Side-chain substitutions in a minibinder modelled against PduM

The starting design is a 68-residue helical minibinder that lies against a mostly helical site on microcompartment protein PduM from Loigolactobacillus. All structures and effects described here are computational predictions, and none has been measured in the laboratory.

Target sequence: MNEELIQQVLARLQKRQQQKIDFFYQSDQPAPSATIYYDYASVTVQNVSIPLIRDLYRMDVSDPWVQWLMTGIGYRVHLTLAVSFKQLDFIPLPMLTAWALKFKTYQQQPIAAFEQTQITRRDLVKLPPKSVVLKTHAQKITMLGQEELVKRQLVLQERSNRTCIWEK

Starting binder sequence: NLSLIELKLILSIAEYIAEENKSFNIEDVIEFVEIGFEIWKAIVGDTEEIDKLKEKYIKKVIEELKKQ

Structure prediction before any mutation:
């Protein structure tokens, strides 16, 4: 009896690992149910706005979408945010480098950024092809890193030195 | 080490399945927690660390129930 429940949960968890779902963010629509995280281990949110990124970075759980996203992070869901805006500086550097989230451009290109001043081949070899690499003017890419950029067709884009351009 | 966050997901899924399929009859919260730990052990292995975490978590649940 309890063994049957145990086996059904295990079977659901196994199936869940292969399941992916997309959502479209709209500030005037309710956030999805947190129960979707029971059936989908991979979740992508499209149309992510600058205000949503700001409120998420500040962990403002009074916003139902922020609360729902924080729940997904807490469950260790493979969560990807596809932003709606072109100026990628609006994504705080710590969210790109340290948060358990992945980011994509509107064109669905993976986004990567680094905190260290030297960006090496080892840093770049793990990136999906055609990813957008955000670097500040102060960061440098090594000679082997440059070779890896070309090999993987990575798109280099400069960003502001500021951690968050919407903070002073 | 092991995280209570993973246990919460397991317990939430178990509760969700039990509600969907009314053939499951879980009477109290302690029994539910024990089921969650059995599932977790099946996923990650049966270790002394998990048993110690279970004892700690069940003790905390009992403390909360005493406040009623």
């Amino acid at each position: 009896m309890n063994e049957e429940l145990i086996q059904q949960v295990l079977a659901r968890l196994q199936k869940r690992q292969q399941q992916k779902i997309d959502f479209f963010y709209q500030s005037d629509q309710p956030a999805p149910s947190a129960t979707i995280y029971y059936d989908y281990a991979s979740v992508t949110v499209q149309n992510v706005s600058i205000p949503l990124i700001r409120d998420l970075y500040r962990m403002d759980v009074s916003d139902p979408w922020v609360q729902w996203l924080m729940t997904g992070i807490g469950y260790r869901v493979h969560l990807t945010l596809a932003v709606s805006f072109k100026q990628l500086d609006f994504i705080p550097l710590p969210m790109l480098t340290a948060w358990a989230l992945k980011f994509k451009t509107y064109q669905q290109q993976p986004i990567a950024a680094f905190e260290q001043t030297q960006i090496t081949r080892r840093d770049l070899v793990k990136l999906p092809p055609k990813s957008v690499v955000l670097k500040t003017h102060a960061q440098k890419i090594t000679m082997l890193g440059q070779e890896e950029l070309v090999k993987r067709q990575l798109v280099l884009q400069e960003r502001s030195n500021r951690t968050c351009i919407w903070e002073k | 080490n092991l995280s209570l966050i993973e246990l919460k997901l397991i317990l939430s899924i178990a509760e969700y399945i039990a509600e969907e399929n009314k053939s499951f009859n879980i009477e109290d919260v302690i029994e539910f927690v024990e089921i969650g730990f059995e599932i977790w052990k099946a996923i990650v292995g049966d270790t002394e660390e998990i048993d110690k975490l279970k004892e700690k978590y069940i003790k905390k649940v009992i403390e909360e129930l005493k406040k009623q």

On the binder's first helix, I5, L9, S12 and Y16 cover a patch formed by target T35, Y38, G74 and Y75. Binder I13 reaches target V9, L13 and Y38, while I17 rests on target L5, Q8, V9 and R12, and E20 forms a salt bridge with that arginine. In the following loop, binder F24 lies against target E4, L5 and Q8. On the second helix, E31 hydrogen-bonds to target N2, and I35, I39, A42 and I43 run along the target from N2 to L10. Each variant is built on the current lead, initially this design, and compared with it.

Following S12D, E20K and S23K, the complex shows improved predicted binding. Binder D12 keeps the serine's contact with target Y38 and adds a hydrogen bond to target Y75, whose hydroxyl suits a carboxylate. K20 gives up the salt bridge with target R12, while the previously unengaged position 23 forms one with target E4. The new polar contacts may outweigh the lost one, although no single substitution can be credited. This variant becomes the current lead.

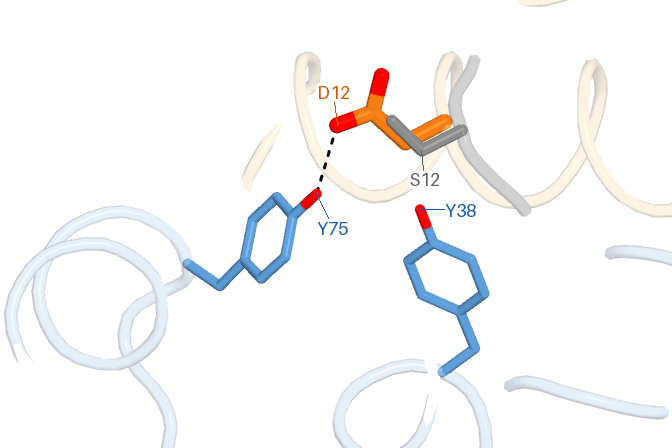
S12D beside target Y38 and Y75, with the old side chain in gray, the new one in orange and target residues in blue. The close-ups each come from a single predicted structure, whose polar contacts are dashed; the text follows the consensus of the predictions, so the two can differ.

In the models, I10M, I17P and E31K appear to compromise binding severely, leaving no reliable pose. Proline tends to disrupt a helix, here where binder I17 meets target L5, Q8 and V9. Binder E31 also loses the carboxylate that bonded to target N2, whereas I10 had only grazed the target.

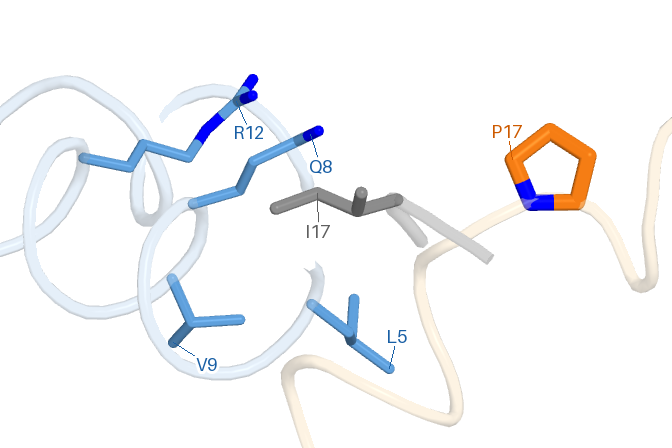
I17P, overlaid on the earlier design's pose, with target L5, Q8, V9 and R12.

For this binder, K8H, Y16F and I43H are predicted to hinder binding greatly. Binder F16 still touches target T35 and Y38, but the more polar H43 leaves target L10, and H8 loses a marginal contact with target Y75. Binder I5 and I10 gain contacts as I35 and I39 shed some, suggesting a shifted fit whose cost cannot be traced to one position.

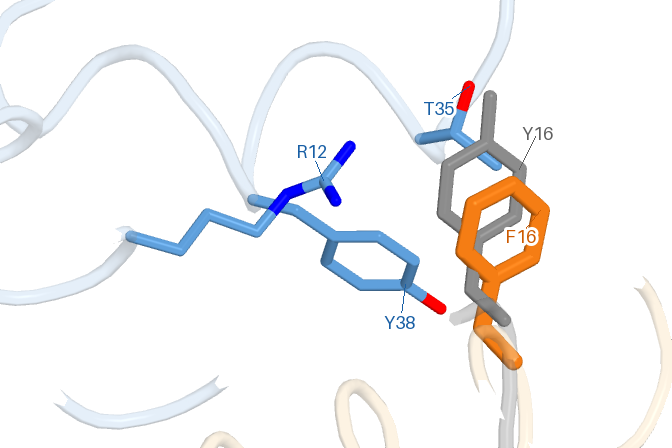
Y16F with target R12, T35 and Y38.

With D12S, I13Q and Y16H, the binder likely ranks far below the current lead, and its placement is uncertain. Reverting to serine removes the carboxylate that bonded to target Y75. Glutamine puts a polar amide among target V9, L13 and Y38, and histidine offers target T35 and Y38 a smaller ring. Together they probably undermine the packing around target Y38.

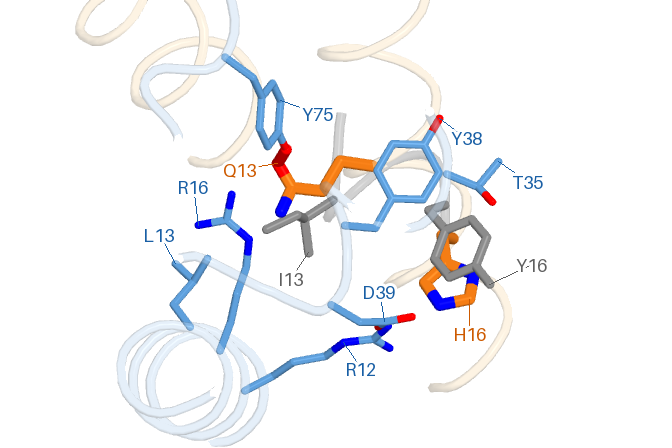
I13Q and Y16H with target residues including R12, L13, T35, Y38 and Y75.

After E6V, L9I and A14R, the binder is expected to hold the target much more loosely, with no dependable pose. Isoleucine branches closer to the backbone than leucine and may fit poorly against target Y38 and Y75. Valine removes the acid beside target R76, and arginine brings bulk and charge to a small position near target L5 and V9.

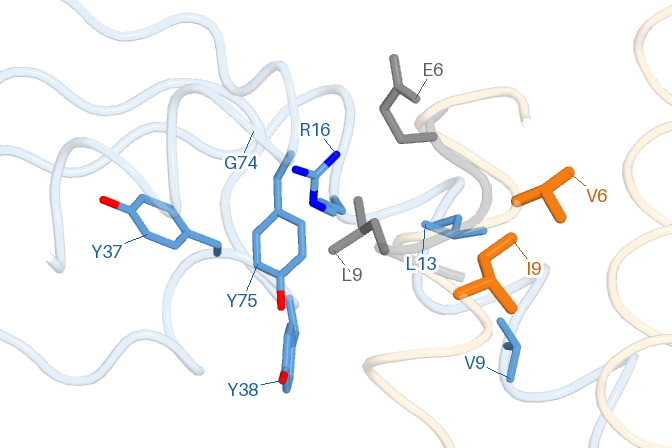
L9I and E6V, overlaid on the earlier pose, with target residues including L13, Y38 and Y75.

Within the binder, I17R, F24H and I26Y sharply decrease predicted affinity, and no convincing complex forms. Binder I17 and F24 both covered target L5 and Q8, so a charged chain and a polar ring plausibly weaken the same patch. Tyrosine also enlarges a residue that had only brushed target N2 and L5.

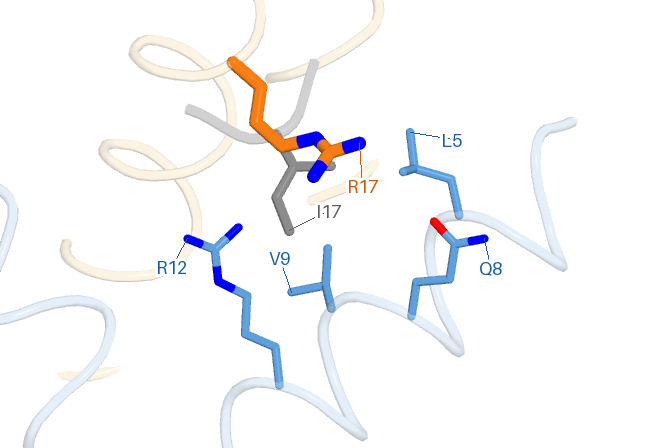
I17R with target L5, Q8, V9 and R12.

Following E6D, F24D and I43E, the modelled complex shows greatly impaired binding. Binder D6 gains a salt bridge with target R76, but D24 no longer engages target E4, L5 and Q8, and E43 leaves target L10. The binder's K23 salt bridge and A42 contact also disappear. The new charge pair apparently cannot compensate for placing acids on nonpolar surface, and D24 may also repel target E4.

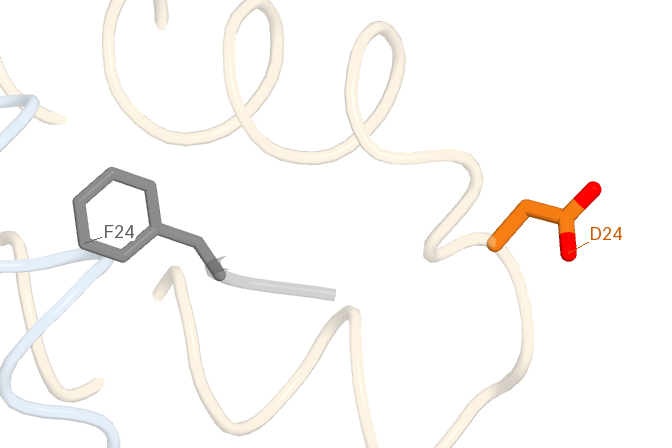
F24D, with the old binder overlaid on the new pose and no target residue near enough to draw.

L2Y, A14Y and F24Y appear to compromise predicted binding heavily, and the pose is unresolved. Binder L2 had no stable target contact, and F24Y adds only a hydroxyl to the ring facing target E4, L5 and Q8. That hydroxyl may be poorly accommodated, or the much larger Y14 may crowd target L5 and V9.

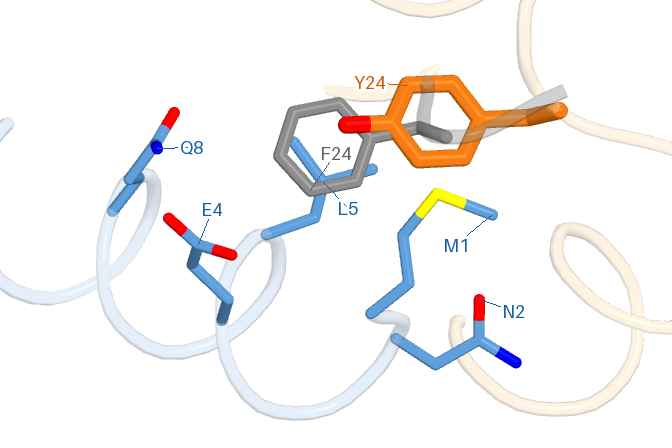
F24Y with target M1, N2, E4, L5 and Q8.

For this binder, L9I, Y16R and E31R are expected to hinder binding severely, with no settled placement. Binder positions 9 and 16 both contacted target Y38, and they now offer it a differently branched chain and a flexible cation. Arginine at 31 also cannot accept a hydrogen bond from target N2 as glutamate can.

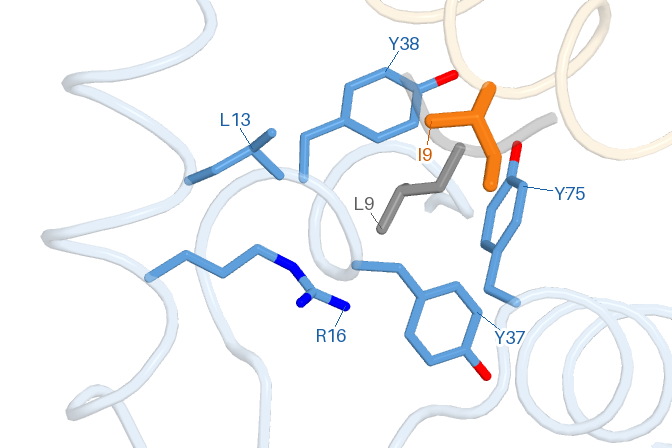
L9I, overlaid on the earlier pose, with target L13, R16, Y37, Y38 and Y75.

With I5M, E31K and A42F, the binder likely ranks far below the current lead and lacks a trustworthy pose. Binder I5 has no persistent contact in the lead, so suspicion falls more on the charge reversal beside target N2 and on a large ring where alanine met target L10.

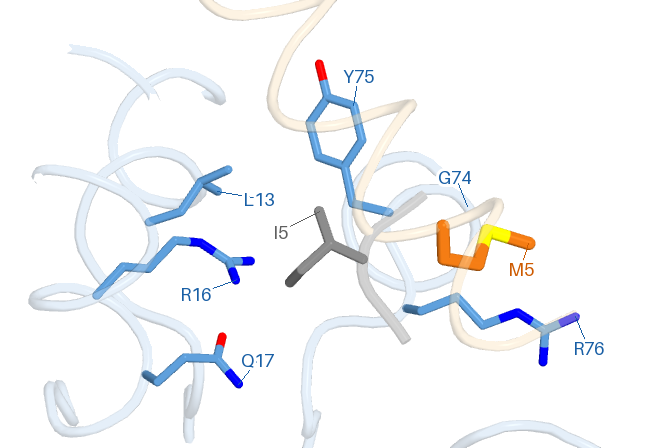
I5M, overlaid on the earlier pose, with target residues including G74, Y75 and R76.

After D12M, Y16Q and I39L, the predicted hold on the target is much looser, and the binder's position is unclear. Methionine cannot reproduce the carboxylate's hydrogen bond to target Y75, and glutamine removes the ring lying on target T35 and Y38. Leucine is a milder change, preserving nonpolar character beside target I6, V9 and L10.

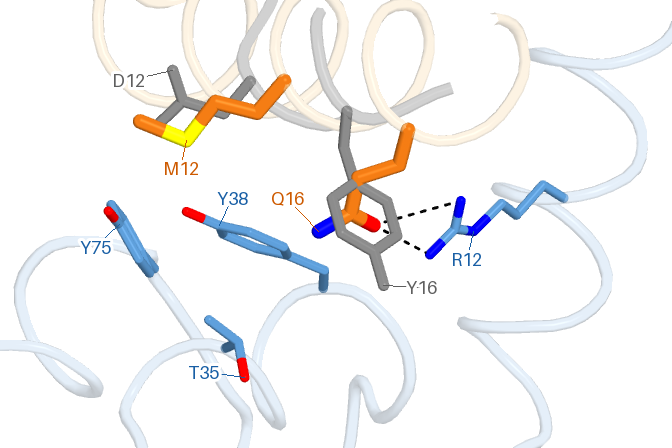
Y16Q and D12M with target R12, T35, Y38 and Y75.

Within the binder, K23L, F24Y and I39K greatly decrease computed affinity, without yielding a reliable pose. Leucine cannot form the salt bridge with target E4, and the neighbouring ring again carries a hydroxyl. Lysine at 39 would bring a charge against target I6, V9 and L10, which is probably costly.

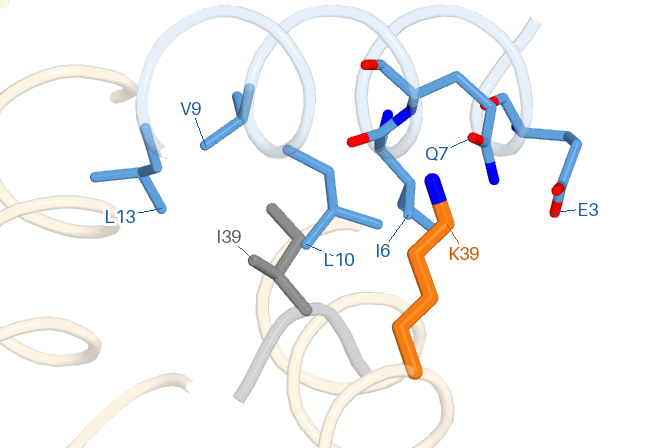
I39K, overlaid on the earlier pose, with target residues including I6, V9 and L10.

Following E6T, F24L and I26S, the complex shows impaired predicted binding. Binder T6 loses contact with target R76, S26 loses a faint contact with target N2 and L5, and L24 does not retain phenylalanine's contacts with target E4, L5 and Q8. A new hydrogen bond from binder N21 to target Q8 does not make up the difference. Nonpolar character alone may be insufficient at position 24.

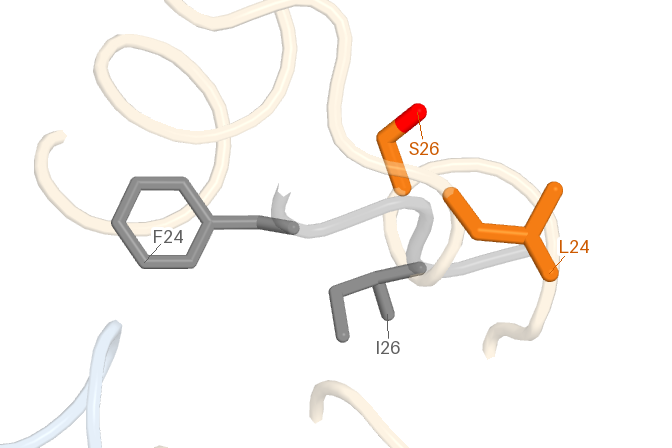
F24L and I26S, with the old binder overlaid on the new pose and no target residue near enough to draw.

In the models, E6I, Y16F and I35K appear to compromise binding severely, and no clear pose emerges. Phenylalanine at 16 preserved contact with target T35 and Y38 in an earlier variant, though that one also fared badly. Here, lysine facing target L5 and I6 is a plausible liability, as is losing the acid beside target R76.

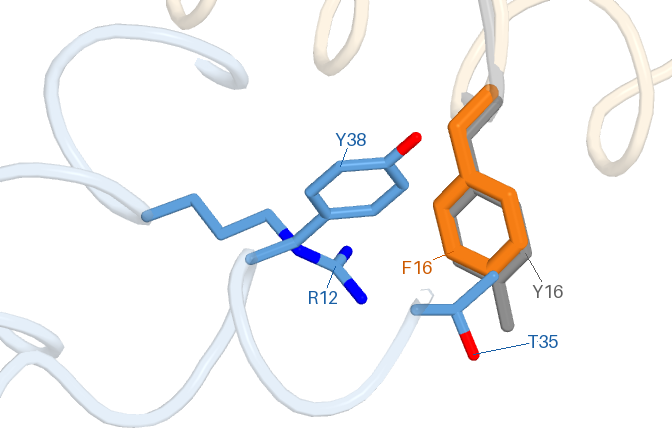
Y16F with target R12, T35 and Y38.

For this binder, A14P, Y16L and E31H are predicted to hinder binding greatly, leaving the pose in doubt. Proline probably distorts the first helix between the contacting residues I13 and I17. Leucine offers target T35 and Y38 no aromatic face, and histidine replaces the acid that bonded to target N2.

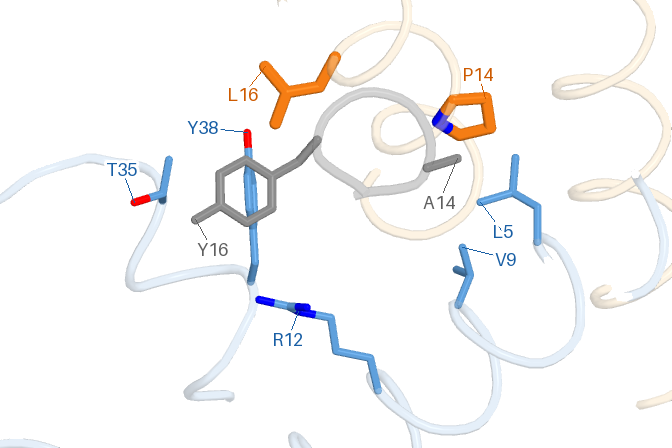
Y16L and A14P, overlaid on the earlier pose, with target L5, V9, R12, T35 and Y38.

With L9M, I17K and I43M, the binder likely ranks far below the current lead, with no credible placement. The methionines remain nonpolar but are more flexible than the residues that met target Y38, Y75 and L10. Lysine at 17 is the larger chemical change, adding charge over target L5 and V9 and near target R12.

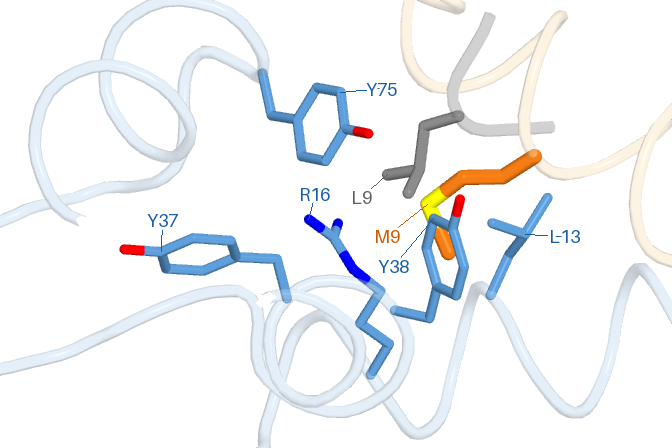
L9M with target L13, R16, Y37, Y38 and Y75.

After K8F, L9W and I17H, the binder is expected to hold on far more loosely, and its pose is undetermined. Tryptophan may be too large for leucine's place against target Y38 and Y75, especially with another ring at binder position 8, near the same Y75. Histidine again makes position 17 more polar beside target L5 and V9.

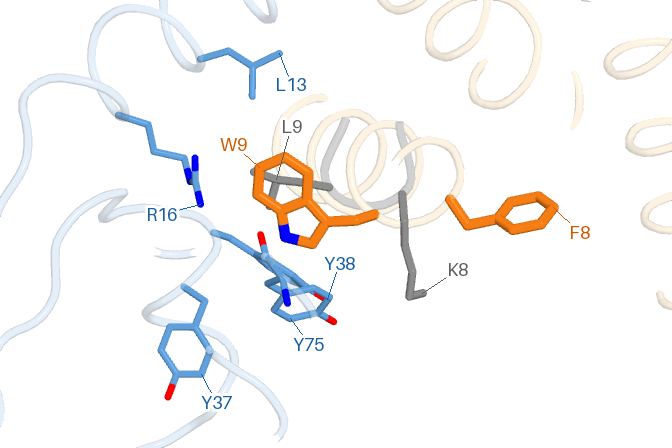
L9W and K8F with target L13, R16, Y37, Y38 and Y75.

Within the binder, I13V, I35F and K54Q strongly decrease predicted affinity. The shorter V13 keeps target Y38 but loses target V9 and L13, and F35 gives up isoleucine's contacts with target N2, L5 and I6. Binder I39 also leaves the target, while I5 gains target Y75 and R76 and L9 gains target L13. Position 54, on the binder's third helix, has no stable target contact before or after.

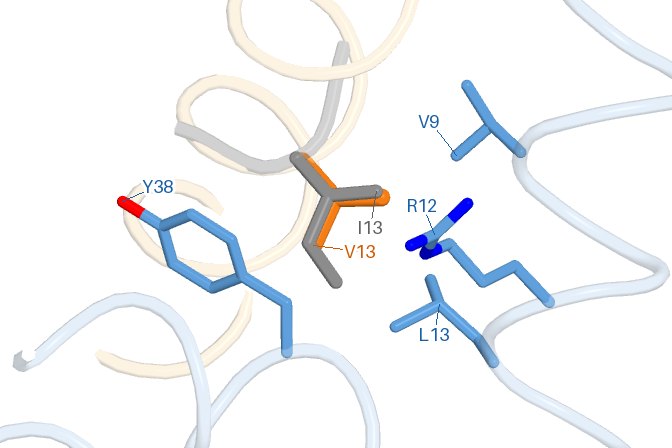
I13V with target V9, R12, L13 and Y38.

Following I13V, I35F and I50A, the complex shows improved predicted binding, and this variant becomes the current lead. Binder V13 now touches target V9, R12 and Y38, and F35 moves to target M1. Binder I5 again gains target Y75 and R76, K23 adds packing against target E4, and I39 again disengages. The preceding variant shares V13 and F35, so the opposite outcomes turn on I50A versus K54Q. Neither third-helix position engages the target, and the contacts do not explain the gap, although an indirect effect on helix packing is possible.

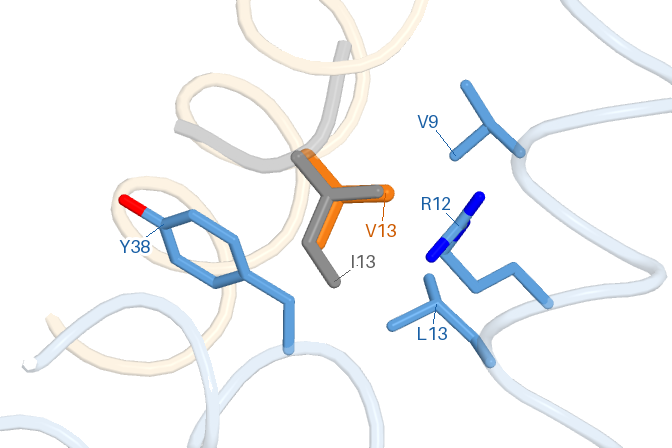
I13V with target V9, R12, L13 and Y38.

This last variant is the best overall, carrying S12D, I13V, E20K, S23K, I35F and I50A. It is predicted to bind far better than the starting design, with a confidently modelled interface.

Final binder sequence: NLSLIELKLILDVAEYIAEKNKKFNIEDVIEFVEFGFEIWKAIVGDTEEADKLKEKYIKKVIEELKKQ

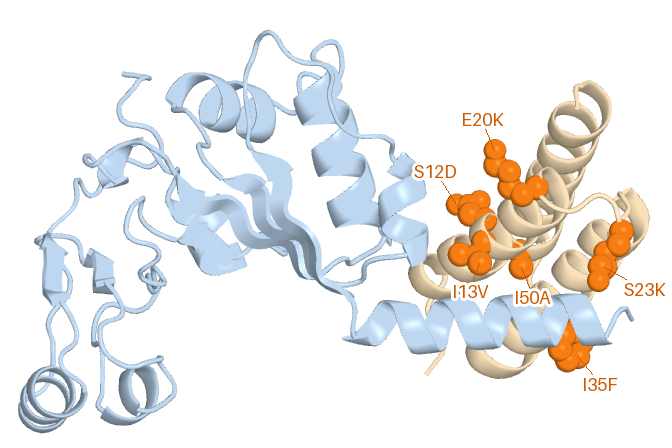
The whole final complex, with the target in pale blue, the binder in pale orange and side chains that differ from the start as orange spheres.

The predictions favor a binder that covers two neighbouring patches, although substitutions always came in groups, so individual preferences remain inferences. Around target Y38 and Y75, they favor leucine at binder position 9, a compact aliphatic residue at 13 and tyrosine at 16, with I5 reaching target Y75 and R76. Along the target's first helix, they favor isoleucine at 17 and phenylalanine at 24 over target L5 and Q8, supported by binder F32 on target L5, I6 and V9 and F35 on target M1.

The favored polar contacts border this packing: binder D12 with target Y75, K23 with target E4, and D28 and E31 with target N2 and the M1 backbone, respectively. The best design does without the original salt bridge to target R12 and without the contacts of binder I39, A42 and I43.

The models argue against charged or polar residues on the nonpolar face, proline in the first helix, bulk at position 14 and loss of the acid at 31. Every variant altering L9, Y16, I17 or F24 ranks lower, even when the change is conservative, so these are best retained.